# Side-chain swaps in a minibinder against a Xenorhabdus AraC/XylS-type protein

The target was an HTH araC/xylS-type domain-containing protein from Xenorhabdus.

Target sequence, possibly a single domain: MHEVSNFQSEPFFQIGGNTQFDETVSIAQDYIKQHVDSQITIKDIATYVGVSESTLIRRFKGQVGLSPHKYLLNHRLLTAKQLLADNSLTLLHVAQLVGFKDTYYFSQVFEQHFQLTPTHYRKLVKAKVFHA

Starting binder sequence: SENDDGDDDDAYILEIIAILLPLLTNMAKNGKVNPETVEMIKEVIKFLKKKAEKMSGENKAKAKAGLRAVEDLLEKLIS

Backbone model:
């Protein structure tokens, strides 16, 4: 059970000497990285770190510059890139392994982010890696 | 596990070049692209150039012509 409000002064220290670091946000970032392959929600993250969703969103955006939703999405897409190098995995399996239930939505978001469809990305990655 | 890699490799290389041409054309029209995608494409082009040098005949000529077009588009994109 994460503690709330009792440690408001403790989550706060500097990042790079300019802004104090919010430890609640740091814990949320680590949780996201450890769970990109599951279907966690913003609610799950907020519960884990012991704050409301609105508090998480506000603090996370203030420190990271992105909403927790976008941060999670970015990490899911980065993991998907790695999985797409494995030709034994279907696009459906890749989508599921990074927390998407829908291959169509996964493909749209992937293409918006990388300007490549997952299928084209897979072909290009295969070309790049095959020489190794 | 056994492949006739000579001709199949050539066809694969030419296919990748053919994918890159419209892809880079579309990126150039939009004016901005994901930098990680650009770096990946640069690495793929480097690989394709090494493979094209080992090809022969009409396939080599096709590959080199296609790669010139791809590199021209990439240069305009990142100029």
């Amino acid at each position: 059970m994460h503690e709330v409000s009792n440690f408001q002064s403790e989550p706060f220290f500097q990042i790079g000497g300019n802004t104090q670091f919010d430890e609640t946000v740091s814990i949320a970032q680590d949780y996201i990285k450890q769970h990109v392959d599951s279907q966690i929600t913003i609610k799950d993250i907020a519960t884990y770190v012991g704050v409301s969703e609105s508090t998480l969103i506000r603090r996370f955006k203030g420190q990271v510059g992105l909403s927790p939703h976008k941060y999670l999405l970015n990490h899911r897409l980065l993991t998907a890139k790695q999985l797409l190098a494995d030709n034994s995995l279907t696009l459906l399996h890749v989508a599921q392994l990074v927390g998407f239930k829908d291959t169509y939505y996964f493909s749209q978001v992937f293409e918006q982010h990388f300007q490549l469809t997952p299928t084209h990305y897979r072909k290009l990655v295969k070309a790049k890696v095959f020489h190794a | 596990s056994e492949n006739d890699d000579g001709d199949d490799d050539d066809a694969y290389i030419l296919e990748i070049i053919a994918i890159l041409l419209p892809l880079l054309t579309n990126m150039a029209k939009n004016g901005k692209v994901n930098p990680e995608t650009v770096e990946m494409i640069k690495e793929v082009i480097k690989f394709l150039k090494k493979k094209a040098e080992k090809m022969s005949g009409e396939n080599k000529a096709k590959a080199k012509a296609g790669l010139r077009a791809v590199e021209d588009l990439l240069e305009k994109l990142i100029s």

All structures and binding effects described here were computed, not measured.

## 1. E15Y+I19H

In the first helix of the starting binder, Glu15 formed a salt bridge with target Lys123, and Ile19 lay against target His120. With E15Y+I19H, the binder ended up binding far worse in the prediction. No reliable bound structure emerged, and the starting sequence remained the working design. Losing the charge pair, the aliphatic packing or both could have been responsible.

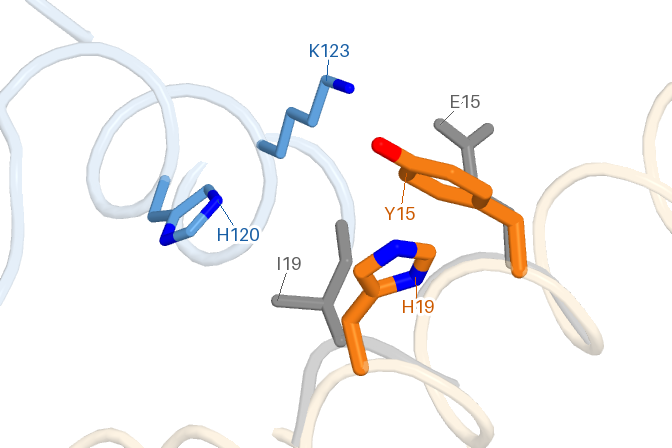
E15Y+I19H, laid onto the earlier pose, near target His120 and Lys123, with old side chains gray, new ones orange and target residues blue. The close-ups each come from a single predicted structure, whose polar contacts are dashed; a bond that most other predictions lack is treated as absent in the text.

## 2. Y12L+E15K+N34L+E43R

Binder Tyr12 hydrogen-bonded to the target backbone at Lys123 and Ala127, while Glu15 paired with Lys123. Asn34, in the binder's loop, engaged target His113 through Gln115, and Glu43, in the second helix, touched target Lys128. The variant's predicted affinity decreased sharply, and it was discarded. Its placement was uncertain, but new positive charges facing target lysines may have caused repulsion.

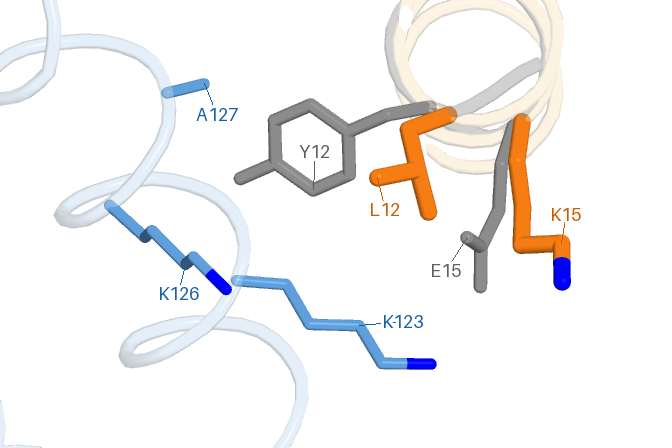
Y12L and E15K, laid onto the earlier pose, near target Lys123, Lys126 and Ala127.

## 3. N26K+F47V

Binder Asn26, in the first helix, had no consistent partner, while Phe47, in the second, rested on target Ala127 and His131. The N26K+F47V variant was expected to show stronger binding and became the working design. Lys26 formed a salt bridge with target Glu111, whereas Val47 only grazed the target. Binder Tyr12 gained contact with target Phe130 but lost Lys126 and its bond to Lys123. The new charge pair was a plausible benefit, although neither swap was tested alone.

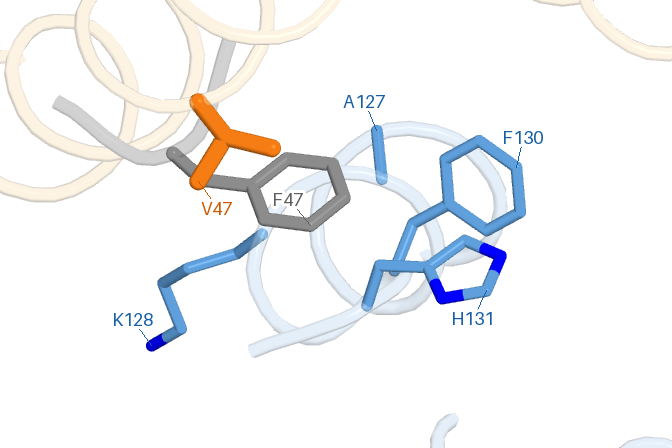
F47V near target Ala127, Lys128, Phe130 and His131.

## 4. L23K

Binder Leu23, in the first helix, packed against target Leu116. Predicted affinity for the L23K variant went down steeply, and leucine was retained. The model could not place this binder with confidence. A long, charged side chain probably suited the nonpolar contact poorly, since burying a charge without a partner is costly.

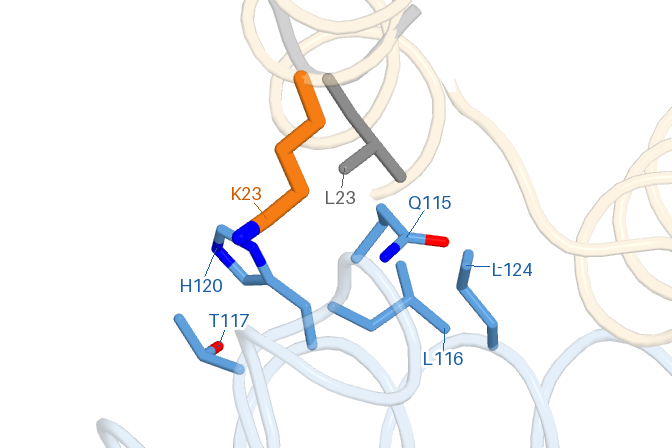
L23K, laid onto the earlier pose, near target Gln115, Leu116 and His120.

## 5. V44Q

Binder Val44, in the second helix, sat against target Leu124 and Lys128. As for V44Q, the modelled binder ended up binding much worse, and the swap was dropped. No dependable complex was obtained. Glutamine's larger, polar side chain presumably fitted badly where valine had covered a hydrophobic surface.

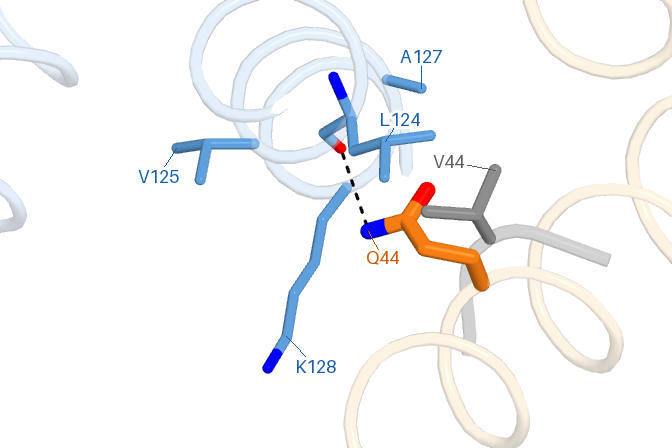
V44Q near target Leu124, Val125, Ala127 and Lys128.

## 6. L23T

This design returned to binder Leu23 and its contact with target Leu116. The L23T variant's computed affinity increased, and it became the working design. Thr23 still packed against Leu116, so the contacts did not explain the gain. Taken with the lysine result, it suggested that a compact, uncharged side chain suited the site.

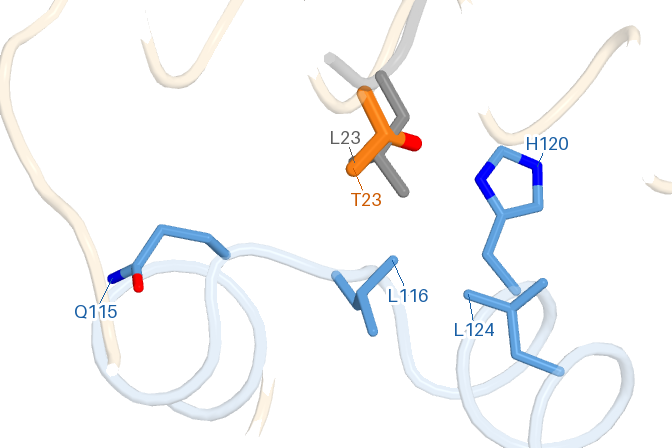
L23T near target Leu116, His120 and Leu124.

## 7. Y12W+N34I

Binder Tyr12 touched target Ala127 and Phe130 and bonded to the Ala127 backbone. Binder Asn34 hydrogen-bonded to target His113 and Gln115 and lay against Phe114. The Y12W+N34I variant was expected to bind on par with the working design and was not adopted. Trp12 packed on target Ala127 and His131, and Ile34 on Gln115. Those hydrogen bonds were gone, so they were apparently dispensable or offset by new packing.

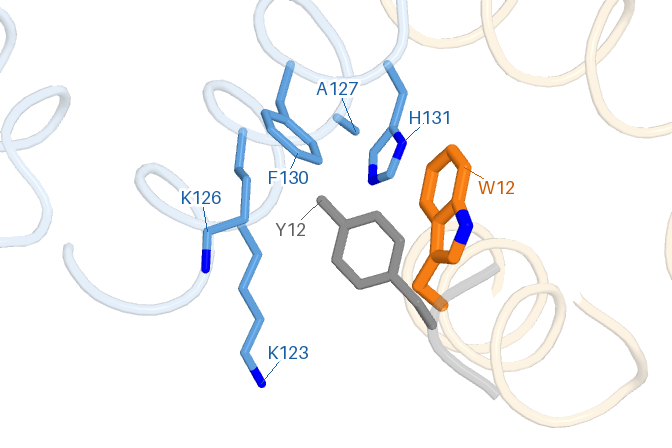
Y12W near target Ala127, Phe130 and His131.

## 8. D9Q+Y12D

Binder Asp9, early in the first helix, only brushed target Phe130, while Tyr12 lay against Ala127 and Phe130. Predicted affinity for D9Q+Y12D stayed about the same, and the working design stood. Gln9 found no lasting partner, and Asp12 scarcely reached Phe130. The aromatic ring thus seemed to contribute little.

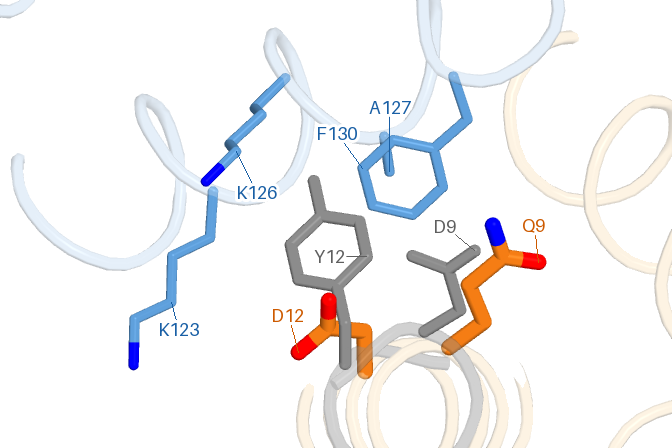
D9Q+Y12D near target Ala127 and Phe130.

## 9. N3P+Y12D

Here the swap of binder Tyr12, the neighbor of target Ala127 and Phe130, was paired with one at Asn3, which had no regular target contact. With N3P+Y12D, the modelled binder ended up binding about as well as before, and neither swap was kept. Neither new residue held a contact. Proline was probably tolerated because a helix accommodates it most easily at its start.

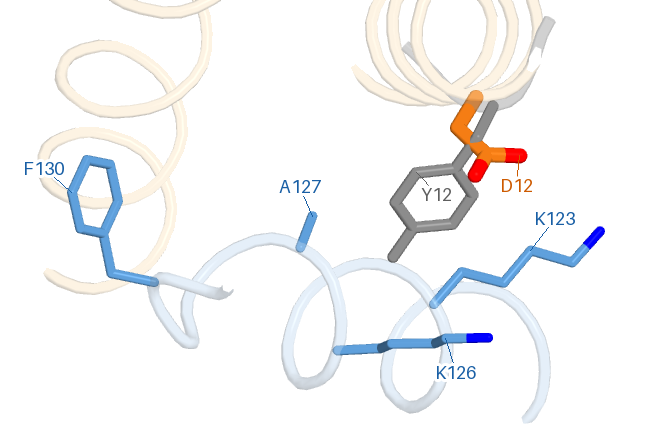
Y12D near target Lys123, Ala127 and Phe130.

## 10. K32R+E36D+M40L+E43S

Lys32, in the binder's loop, touched target Gln115. In the second helix, Glu36 paired with target Lys81, Met40 covered target Tyr121, Leu124 and Val125, and Glu43 met target Lys128. The variant's predicted affinity increased, and all four swaps entered the working design.

Arg32 added a hydrogen bond to the backbone of target Gln112, and Asp36 preserved the salt bridge. Leu40 kept methionine's partners and also reached target Lys128, which Ser43 still touched. The added bond and broader hydrophobic packing may both have helped, but no swap could be credited individually.

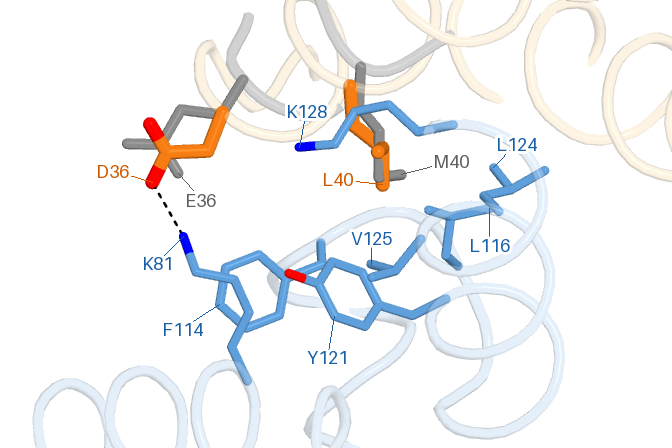
M40L and E36D near target Lys81, Tyr121, Leu124, Val125 and Lys128.

## 11. Y12M+D36Y+T37L+K51S

Binder Tyr12 lay on target Ala127 and Phe130. In the second helix, Asp36 paired with target Lys81, Thr37 bonded to the target's Phe114 backbone beside Leu116, and Lys51 touched target Phe130 and His131. This variant was expected to show much weaker binding and was set aside.

Met12 retained Phe130 and Leu37 retained Leu116, but Ser51 lost contact. The salt bridge and threonine's hydrogen bond disappeared, as did the contacts of binder Asn34. Disruption of this polar cluster was a likely cause.

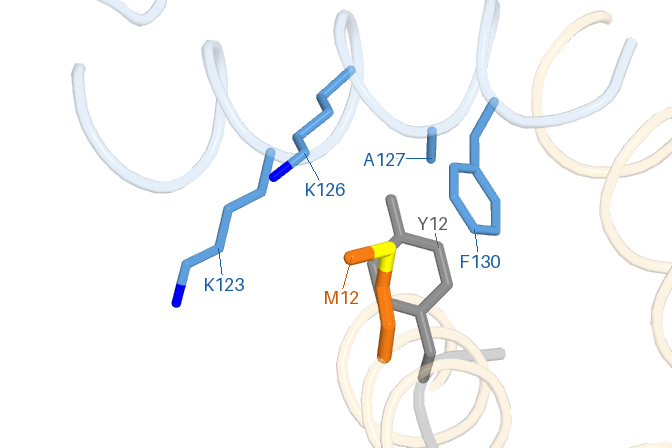
Y12M near target Ala127 and Phe130.

## 12. D9E+Y12E

Binder Asp9 and Tyr12, both near target Phe130, were replaced with glutamate. Predicted affinity for the variant stayed essentially level, leaving the working design unchanged. Glu9 made no persistent contact, and Glu12 only skimmed Phe130. Neither formed a salt bridge with the nearby target lysines, consistent with a permissive edge of the interface.

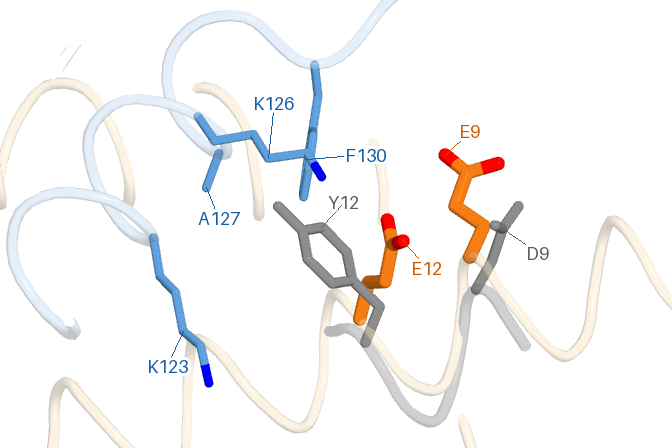
D9E+Y12E near target Lys123, Lys126 and Phe130.

## 13. D9F+I19Q+K26H+V33T

Binder Asp9 and loop residue Val33 lightly touched target Phe130 and Gln115, respectively. Binder Ile19 packed on target His120 and Lys123, and Lys26 paired with target Glu111. With these swaps, the binder ended up binding worse in the prediction, and none was kept.

Phe9 packed on Phe130, Gln19 hydrogen-bonded to Lys123, and Thr33 remained marginal. His26 lost the salt bridge, however, and binder Thr23 and Tyr12 parted from target Leu116 and Ala127, respectively. The new contacts apparently did not repay the lost charge pair and packing.

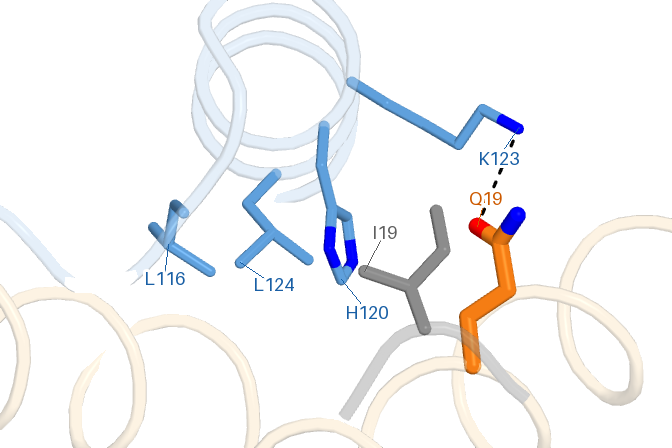
I19Q near target His120 and Lys123.

## 14. T37I+L40Q

Binder Thr37 bonded to the target's Phe114 backbone and touched Leu116, while Leu40 covered target Tyr121, Leu124, Val125 and Lys128. The variant's computed affinity decreased greatly, and it was discarded. Ile37 packed on target Phe114, Leu116 and Tyr121 but had no hydroxyl for the bond. Gln40 hydrogen-bonded to Tyr121 and lost its other partners. Either loss may have mattered, as each swap reversed the polarity of its site.

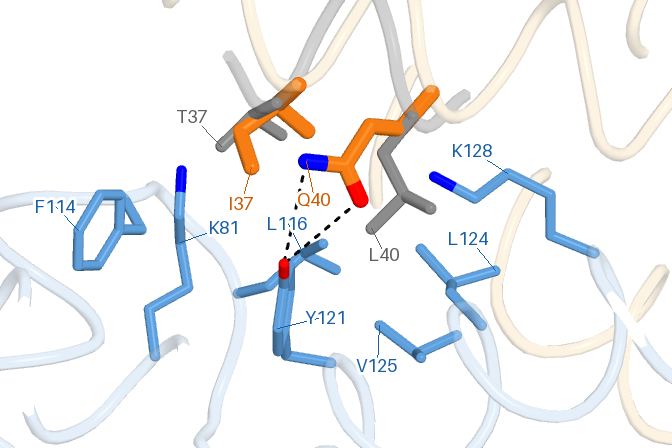
T37I+L40Q near target Phe114, Leu116, Tyr121 and Leu124.

## 15. Y12H+M27Q+N34Q+S43D

Binder Tyr12 contacted target Ala127 and Phe130, and Met27, in the first helix, lay on target Gln115. Binder Asn34 engaged target His113 through Gln115, and Ser43 touched target Lys128. The variant was expected to bind far more weakly than the working design and was not pursued.

It adopted a different pose, with His12 near target His113 through Gln115, Gln27 bonded to the backbone of target Ala127 and Lys128, Gln34 free, and Asp43 grazing target His120. The swaps perhaps destabilized the original arrangement, but the rearranged contacts could not show which was responsible.

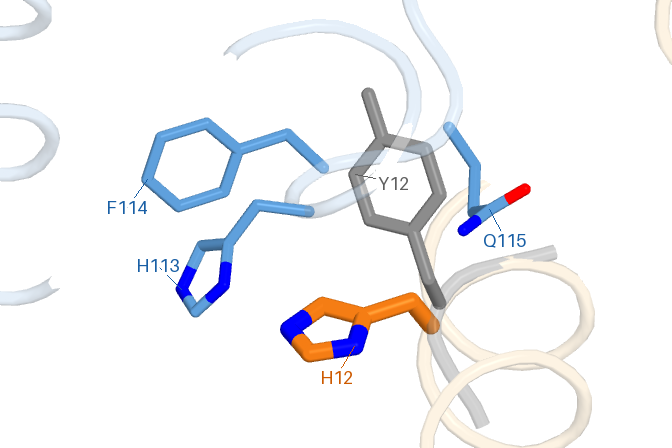
Y12H near target His113, Phe114 and Gln115, with the old binder laid onto the new pose.

## 16. S43G+V44Q

Binder Ser43 touched target Lys128, and Val44 packed on both Leu124 and Lys128. Predicted affinity for S43G+V44Q went down sharply, and both swaps were dropped. Gly43 made no stable contact. Gln44 bonded to the Leu124 backbone, but it and binder Leu40 and Val47 all lost Lys128. Glycine may have loosened the helix, although V44Q alone had already caused a large predicted loss.

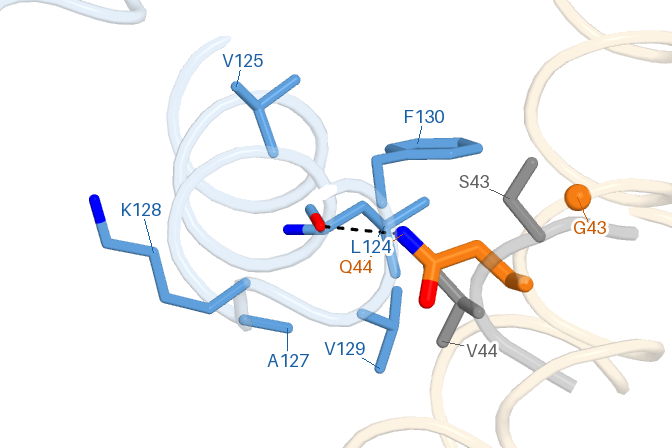
S43G+V44Q near target Leu124 and Lys128.

## 17. D9A

Binder Asp9 had only a glancing contact with target Phe130. As for D9A, the modelled binder ended up binding about as well as before, and aspartate stayed. Ala9 had no steady partner, supporting the view that this position added little.

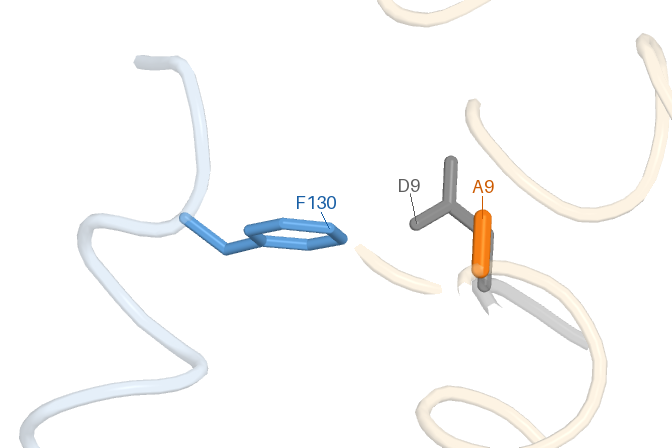
D9A near target Phe130.

## 18. N34H

Binder Asn34 bonded to the target's His113 backbone, packed on Phe114 and used its own backbone to bond to Gln115. The N34H variant's predicted affinity was maintained, and the working design was retained. His34 lost the His113 bond but packed on His113 and Phe114 and kept the Gln115 bond. As with isoleucine earlier, asparagine's side-chain bond appeared replaceable.

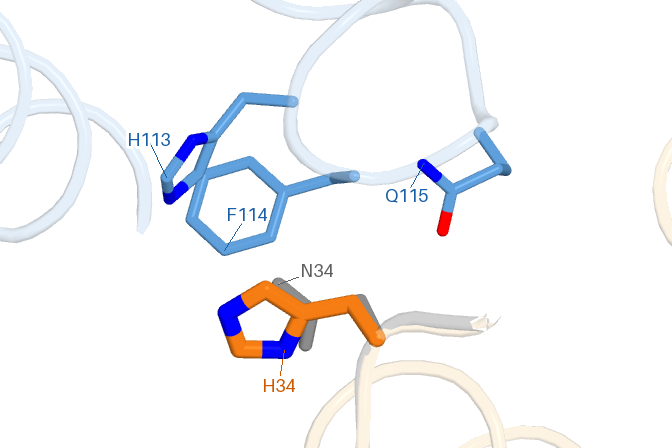
N34H near target His113, Phe114 and Gln115.

## The final design and the target's preferences

Design 10 was the best overall, carrying L23T+N26K+K32R+E36D+M40L+E43S+F47V. It was predicted to bind far better than the starting binder, with a confidently modelled interface.

Final binder sequence: SENDDGDDDDAYILEIIAILLPTLTKMAKNGRVNPDTVELIKSVIKVLKKKAEKMSGENKAKAKAGLRAVEDLLEKLIS

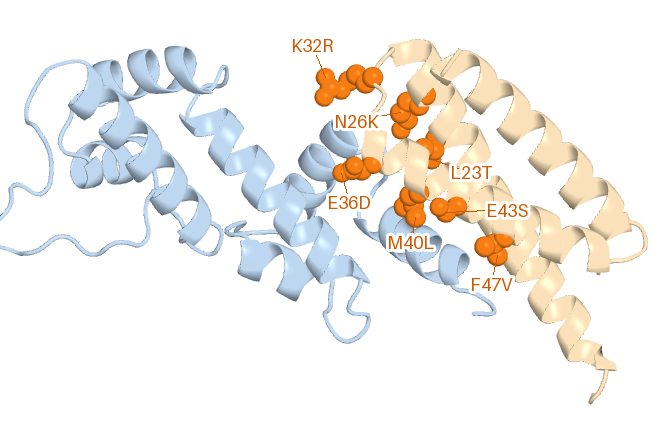
The final complex, with the target pale blue, the binder pale orange and side chains that differ from the start as orange spheres.

The predictions favored nonpolar binder side chains along the target helix running from His120 to Lys128: Ile19, Leu40 and Val44, alongside the untested Ile16 and Leu20. Against target Leu116, they favored compact, uncharged Thr23. The clearest things to avoid were lysine at binder position 23 and glutamine at 44, each unfavorable on its own.

Around this core, the predictions favored complementary charges, with binder Glu15 facing target Lys123, Lys26 facing Glu111, and Asp36 facing Lys81. They also favored hydrogen bonds from binder Arg32 and Thr37 to the target backbone at Gln112 and Phe114. Designs that broke the salt bridges, made Thr37 hydrophobic or made positions 19 or 40 polar fared worse, although always with several swaps at once. Binder positions 9, 12 and 34 accepted varied side chains without predicted gain, so the predictions favored preserving the hydrophobic core and its polar rim over elaborating those sites.